Shaping an antibody against a DUF424 family protein

The target is a DUF424 family protein from Nitrososphaerota, possibly just one domain of it, and the binder is an antibody Fv. Nothing here has been made or tested: the structures and binding effects are all computed predictions.

Target sequence: MHVEQNRQSRRLMSEEYAVRKMLYKGSLMVNICDKELLGRTLKEGELEVNISKDYFYEQLMDKEGIIALLKECSIANLVGEKTIENALRLKLASELSIRRIDNVPFLMIFKFTSGY

Starting design: VH: EVQLAESGGGLVQPGGSLRLSCAASGFNVRFNFMHWVRQVTGNGLEWVSTILLFGWTSYSDSVKGRFTVSRENAKNALFLQINGLRAGDTAVYYCARDNPSGPSPLDLWGRGTLVTVSS VL: DIQMTQSPSSLSASLGDRVTITCRASQTIKNYLNWYQQKPGKAPKLLIYGASRLHIGVPSRFSGSGSGTDFTLTISSLQPEDFATYYCQQDIEPATLTFGQGTRLEIK

Structure prediction before any mutation:
Amino acid sequence: MHVEQNRQSRRLMSEEYAVRKMLYKGSLMVNICDKELLGRTLKEGELEVNISKDYFYEQLMDKEGIIALLKECSIANLVGEKTIENALRLKLASELSIRRIDNVPFLMIFKFTSGY
Amino acid sequence: EVQLAESGGGLVQPGGSLRLSCAASGFNVRFNFMHWVRQVTGNGLEWVSTILLFGWTSYSDSVKGRFTVSRENAKNALFLQINGLRAGDTAVYYCARDNPSGPSPLDLWGRGTLVTVSS
Amino acid sequence: DIQMTQSPSSLSASLGDRVTITCRASQTIKNYLNWYQQKPGKAPKLLIYGASRLHIGVPSRFSGSGSGTDFTLTISSLQPEDFATYYCQQDIEPATLTFGQGTRLEIK
């Protein structure tokens, strides 16, 4: 009982990323954000972005898990500093492609290896 | 019934501004990639702008810095703010849907709204 | 930027003719090529997606082929409603689209 609760707590603390996998025209698309951003609504001028569980939460994952997904996917939608740093370190995109809304960074990655 | 309807076009002087609207019915714009495409009378189609599921936007080089696409989920509508208008911006402006869950791209278009930039 | 070039720019044909329109991309777009039909005063209508897949409700006389840089739209037997302008369009990246300049198909 106590050991199981402690393992669950440590897993949740080490799992810093919210993840949802989707298909886009038959190709793997991943939506990943820093877990602390879940549920926030961001506004900047005319833009409104809702970092909702519907888009970003199927499960929580650790860094190793999202790196595997970033290598596998055809499309990635990334929100948050920690999430995006992983994609930059993998050289999947340039810092010039990052956009900020309410000081939260967003990055979308398309790979040319997928097809219908 | 699933449809798109553009509005907000009109006659405007060079340097002026308009706000185009695209109202959706029968589906949620929130769950779709949405595009603006324009067409000068008698000419071809030109992609203008895209907004994706999370408010991520992109623009053609010809409109960057002047046009801003946005989405209002409460109104189920897409908007295009068009500033610094030039004669070359005179066109019919279409909005179009790209449903990421479906097999087909740009399977739904509105009937368009005309923007005329007077000289 | 990926440029899309259609050929011919216009053509005349008779009812029952077989018509072929080509589209060439400036770099490989794999099979991410779509075809649209547009009649005067109307919005474009999707015909073919993924180079060769027929959109629901489109007559079987329309077909598409090709991959990489060279693509073809074929109408096997022209009907009166097929006289229109046809556009190819690439979407290898769904947030950056490019259309061909169009091919006008006229009655002879």

Numbering runs sequentially along each chain, rather than following an antibody scheme. Binder residues carry HC or LC, for heavy or light chain, and residues without a prefix belong to the target.

In the starting design, CDR-H3 hydrogen-bonds to Y24 and K25, with a salt bridge from HC D98 to K25. CDR-H1 and CDR-H2 gather around Y55, on a helix, and CDR-H2 also covers the strand residues F106 and M108. The light chain holds the target's tail, from F110 to Y116. Each new design is built on the best design so far and compared with it.

1. What happens with HC P100V and LC K30Y/I92A/E93N? HC P100 rests against Y24, LC K30 hydrogen-bonds to the F112 backbone, and LC I92 and LC E93 lie against F112. This design ranks higher and becomes the best design so far. HC V100 keeps the Y24 contact and adds a backbone-to-backbone hydrogen bond with K25, plausibly because valine has the amide hydrogen that proline lacks. LC Y30 and LC A92 pack against F112 and LC N93 against F110, while LC Y32 loses its bond to S114. No single mutation can take the credit.

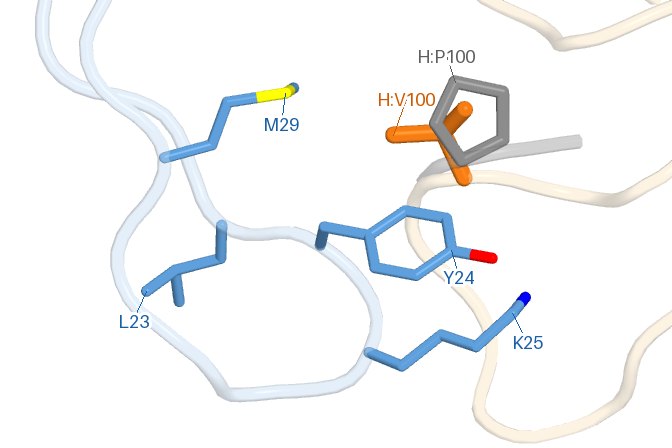
HC P100V beside L23, Y24, K25 and M29, with the old side chain gray, the new one orange and the target's residues blue. These views use one predicted model apiece and draw its polar contacts as dashes; the text counts only contacts that most of the models share.

2. How does HC R30S fare? In the best design so far, this CDR-H1 arginine forms a salt bridge with D54 and a backbone hydrogen bond to Y55. The serine version scores below it and is set aside. The backbone bond survives, and CDR-H2 picks up contacts with F110 and N31, but the salt bridge is gone. Losing that charge pair is the likely cost.

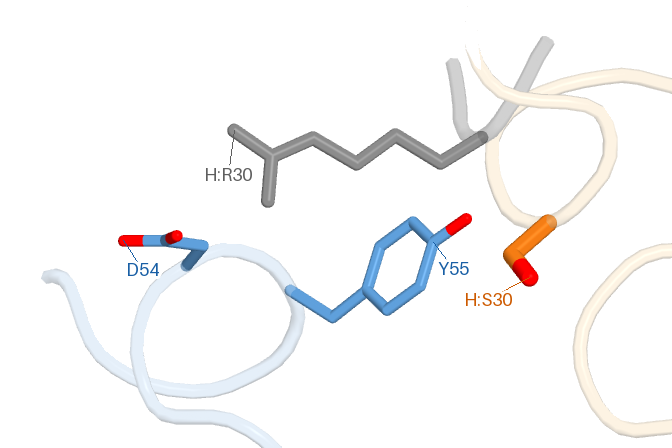
HC R30S next to D54 and Y55.

3. What about HC T57S/P105D with LC Y32F/A92P? HC T57 hydrogen-bonds to R99 through both backbone and side chain, and HC P105 grazes K25. LC Y32 bonds to the T113 backbone, and LC A92 sits against F112. The combination ranks lower and is dropped. HC D105 gains a salt bridge to K25 and LC P92 stays on F112, but HC S57 and LC F32 hardly reach their partners, and HC G102 loses its bond to K25. The lost hydrogen bonds may outweigh the new charge pair.

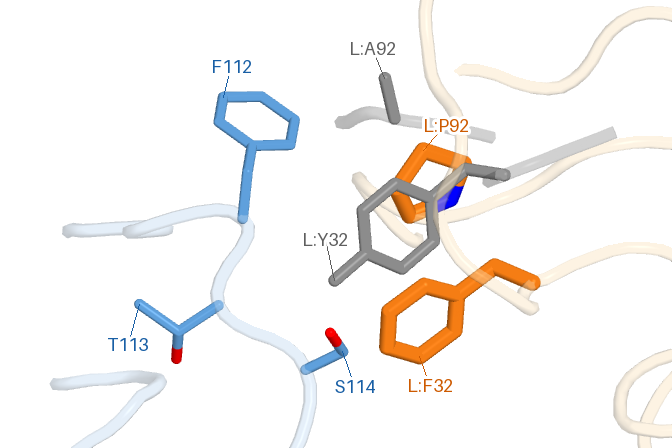
LC Y32F/A92P near F112, T113 and S114.

4. Where does HC R30S/L52G/G102S with LC A92L lead? HC R30 holds D54 and Y55, HC L52 leans on M108, HC G102 bonds to K25 through its backbone, and LC A92 touches F112. The result falls far below the best design so far and is discarded. No reliable pose emerges, so there are no new contacts to read. HC R30S already hurts alone, and removing the leucine side chain over M108 could add to the damage.

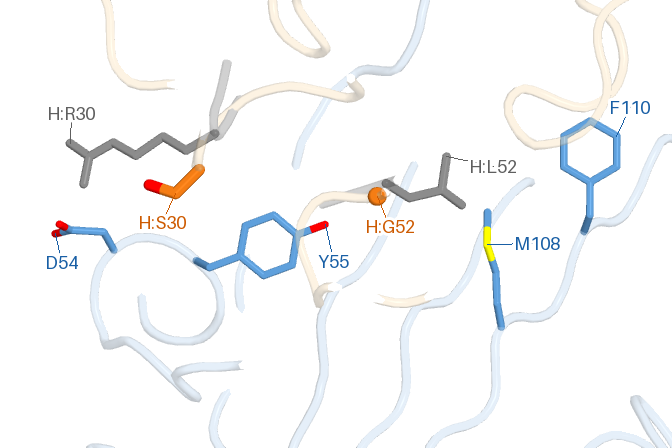
HC R30S/L52G with D54, Y55, M108 and F110.

5. What does HC L53P do? This CDR-H2 leucine nestles against both M22 and Y55. With proline there, the design ranks lower, so leucine stays. HC P53 still meets Y55 but no longer reaches M22. The shorter ring probably cannot span this hydrophobic patch, and it may also constrain the loop's backbone.

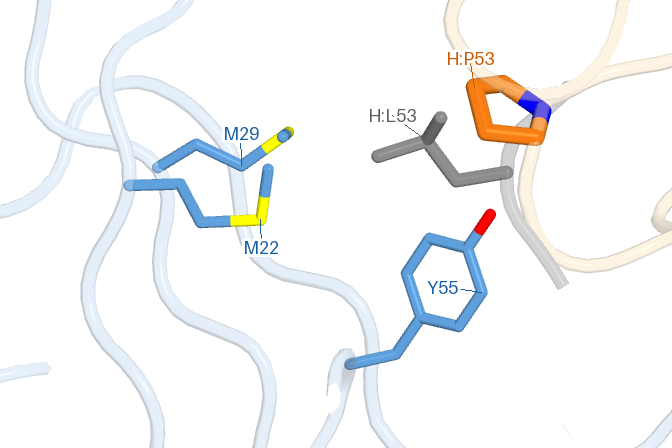
HC L53P among M22, M29 and Y55.

6. What comes of HC V100L? The valine packs against Y24 and pairs its backbone with that of K25. Leucine scores below it and is not kept. It still touches Y24, and HC P105 now meets K25, but the backbone pairing disappears. So do the hydrogen bonds from HC D98 to Y24 and from HC N99 and HC G102 to K25. The longer side chain seems to push CDR-H3 out of its close fit.

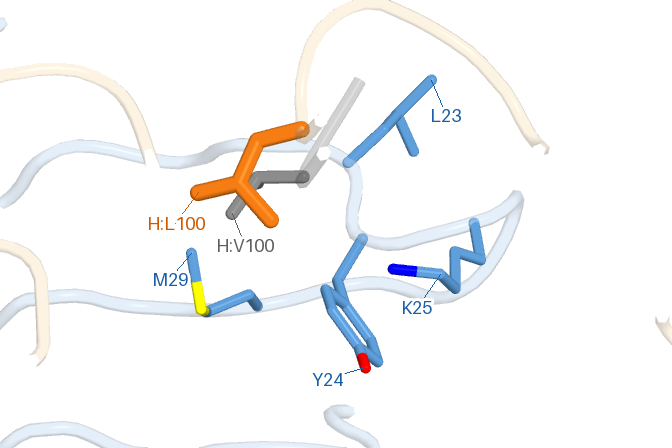
HC V100L alongside L23, Y24, K25 and M29.

7. How do HC G102N/P105V and LC Y32W work together? HC G102 makes a backbone bond to K25, HC P105 just brushes that lysine, and LC Y32 bonds to the T113 backbone. This design ranks lower and goes no further. HC N102 keeps the backbone bond, HC V105 packs against K25, and LC W32 spreads over Y24, K25 and F112 in place of the T113 bond. With so much added packing, the contacts do not readily explain the drop.

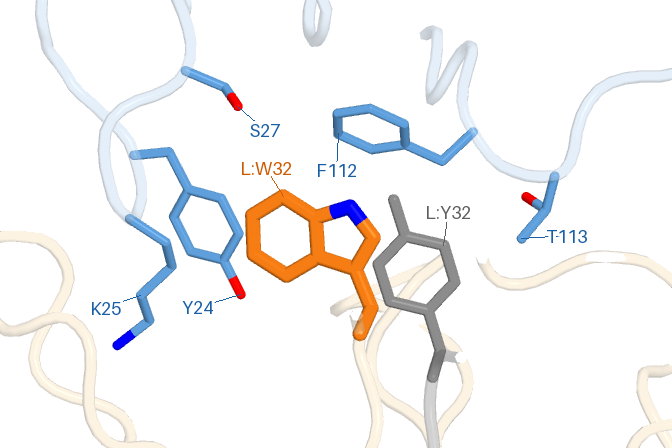
LC Y32W with Y24, K25, S27, F112 and T113.

8. What is the effect of HC W56Y/V100D plus LC N31S? HC W56 lies across R99, F106 and M108, and HC V100 engages Y24 and K25. LC N31 packs against G115 and bonds to its backbone. The design scores far below the best design so far and is rejected. Its placement on the target is too uncertain to interpret. One suspect is HC V100D, which puts a charge where a hydrophobic side chain met Y24, though it is not tested alone.

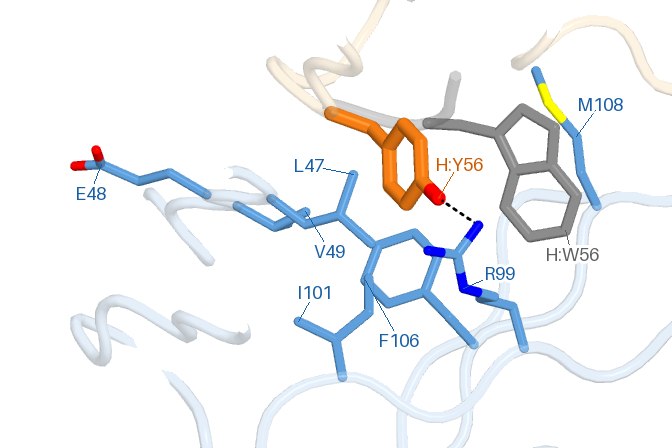
HC W56Y with L47, E48, V49, R99, I101, F106 and M108.

9. And HC L52N/D98A with LC Y30V/R53P? HC L52 contacts M108, while HC D98 packs against Y24, hydrogen-bonds to it and forms the salt bridge with K25. LC Y30 rests on F112, and LC R53 skims Y116. This set ranks far lower and is abandoned, with no trustworthy pose. Alanine cannot make the aspartate's polar bonds, and asparagine is a poor match for methionine, so either heavy-chain mutation could be responsible.

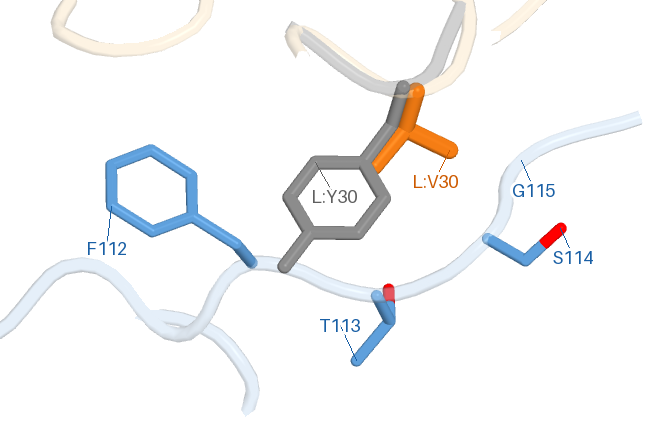
LC Y30V, laid onto the earlier design's pose, near F112, T113, S114 and G115.

10. How does HC F54G/W56Y with LC Y32K turn out? HC F54 presses against Y55, F56, N77 and F106, HC W56 covers R99, F106 and M108, and LC Y32 bonds to the T113 backbone. The new design ranks higher, and all three mutations carry forward. HC G54 makes only glancing contact, HC Y56 stays on F106 and M108, and LC K32 meets F112. Nearby, HC L53 gains a backbone bond to N77, HC L52 reaches F110, and HC F33 reaches M29. Shedding bulk may let CDR-H2 settle closer, though the mutations cannot be separated. Evidently HC W56Y, also present in design 8, can be part of an improvement.

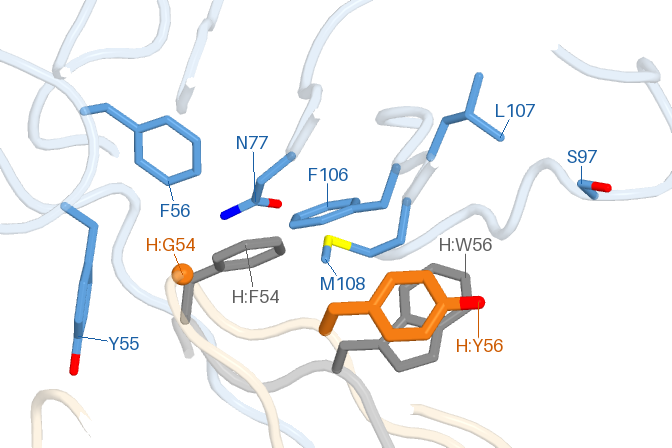
HC F54G/W56Y with Y55, F56, N77, S97, F106, L107 and M108.

11. What follows from HC R30Y/P105H and LC K32F? HC R30 has its backbone bond to Y55, HC P105 lightly touches K25, and LC K32 lies against F112. The outcome is a far lower rank, and none of these is kept. The complex has no dependable pose, leaving the cause open, although design 2 also suffers when HC R30 is replaced.

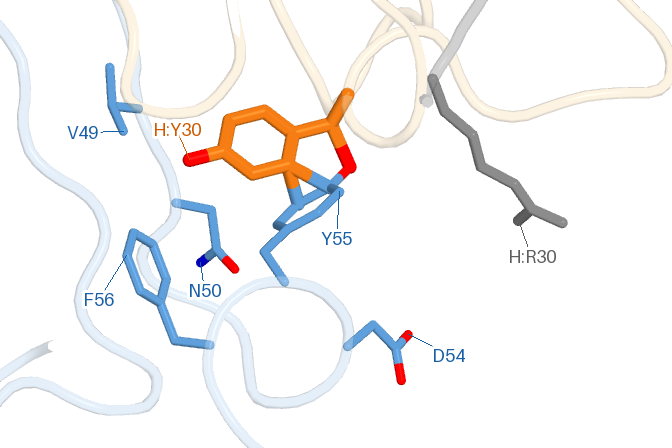
HC R30Y near V49, N50, D54, Y55 and F56.

12. What does HC L52F bring? The leucine now sits against both M108 and F110. Phenylalanine scores above it, making this the best design so far. It keeps the same partners, while LC N93 loses contact with F110. A broad aromatic ring probably covers this hydrophobic surface more fully. That would fit the large drops in designs carrying glycine or asparagine here, though those include other mutations.

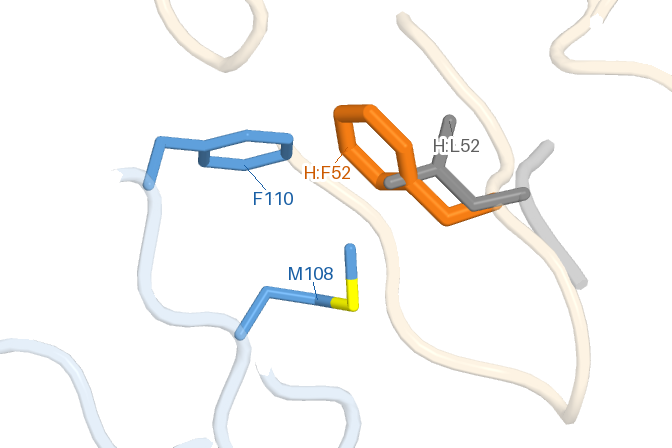
HC L52F against M108 and F110.

13. How about HC S58N with LC Y30W/N93R? HC S58 only grazes R99, and LC Y30 and LC N93 both contact F112. The design ranks about level, so the best design so far stands. HC N58 gains a hydrogen bond to R99, LC W30 shifts to T113 and S114, and LC R93 finds no lasting partner. LC K32 takes up contact with F112 as LC A92 lets go. Gains and losses may simply cancel.

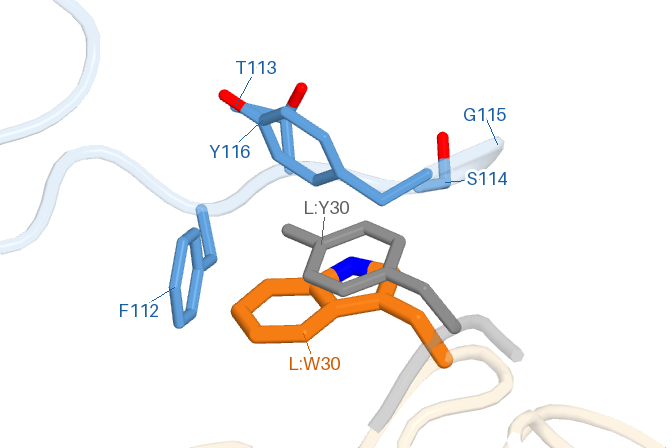
LC Y30W along F112, T113, S114, G115 and Y116.

14. What results from HC G54Y/Y56W/G102F and LC N93W? HC G54 skims V49, Y55, F56, N77 and F106. HC Y56 bonds to the S97 backbone and packs against R99, F106, L107 and M108. HC G102 bonds to K25, and LC N93 touches F112. This design scores far below its parent and is dropped. HC Y54 packs against Y55, F56 and N77, but HC W56 keeps only M108, and HC F102 scarcely meets K25. The HC L53 bond to N77, the HC N99 bond to K25 and the HC F33 contact with M29 all vanish. LC W93 stays on F112, and CDR-L3 gains contacts with Y24 and K25. The extra bulk plausibly props the heavy-chain loops away from the target.

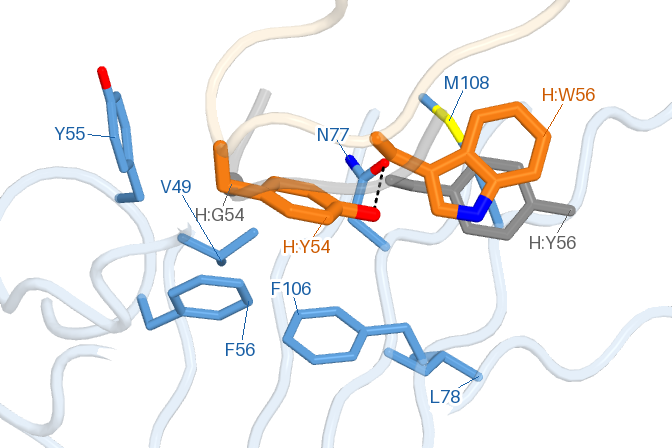
HC G54Y/Y56W with V49, Y55, F56, N77, L78, F106 and M108.

15. What does LC Y30T change? The tyrosine lies against F112. Threonine ranks about the same and is not adopted. It hardly reaches F112, and LC A92 loses that contact too, but LC K32 gains it. The light chain seems able to cover F112 in several ways, so a ring here appears dispensable.

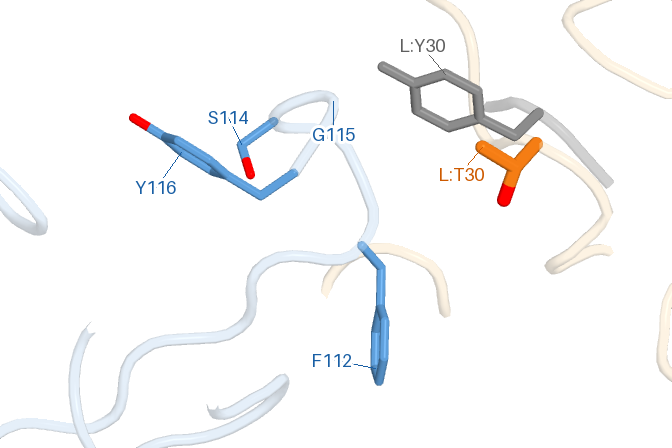
LC Y30T near F112, S114, G115 and Y116.

The best overall is design 12, which carries HC L52F/F54G/W56Y/P100V and LC K30Y/Y32K/I92A/E93N. It ranks far higher than the starting design, and its interface is predicted with confidence.

Final design: VH: EVQLAESGGGLVQPGGSLRLSCAASGFNVRFNFMHWVRQVTGNGLEWVSTIFLGGYTSYSDSVKGRFTVSRENAKNALFLQINGLRAGDTAVYYCARDNVSGPSPLDLWGRGTLVTVSS VL: DIQMTQSPSSLSASLGDRVTITCRASQTIYNKLNWYQQKPGKAPKLLIYGASRLHIGVPSRFSGSGSGTDFTLTISSLQPEDFATYYCQQDANPATLTFGQGTRLEIK

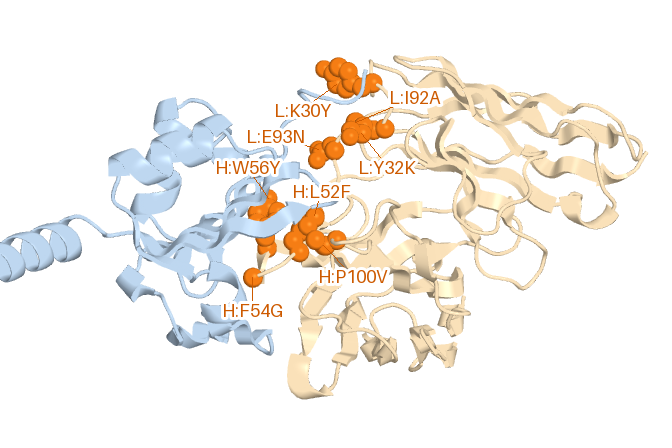
The whole final complex, with the target pale blue, the binder pale orange and the side chains that differ from the start as orange spheres.

So what does this target want? The predictions favor a close CDR-H3 fit around Y24 and K25, with an acidic HC D98, a compact hydrophobic HC V100 and intact backbone hydrogen bonds. They favor a positive HC R30 opposite D54, a hydrophobic HC L53 long enough to span M22 and Y55, and an aromatic HC F52 over M108 and F110. Tiny HC G54 and HC Y56, which lies across F106 and M108, are favored too, though only in combination with another mutation. The light chain covers F112 with more freedom, particularly at LC position 30.

The predictions argue against serine at HC 30, proline at HC 53 and leucine at HC 100. Less certainly, they discourage small or polar residues at HC 52, removing the charge at HC 98, and crowding HC 54, HC 56 and HC 102 with large rings.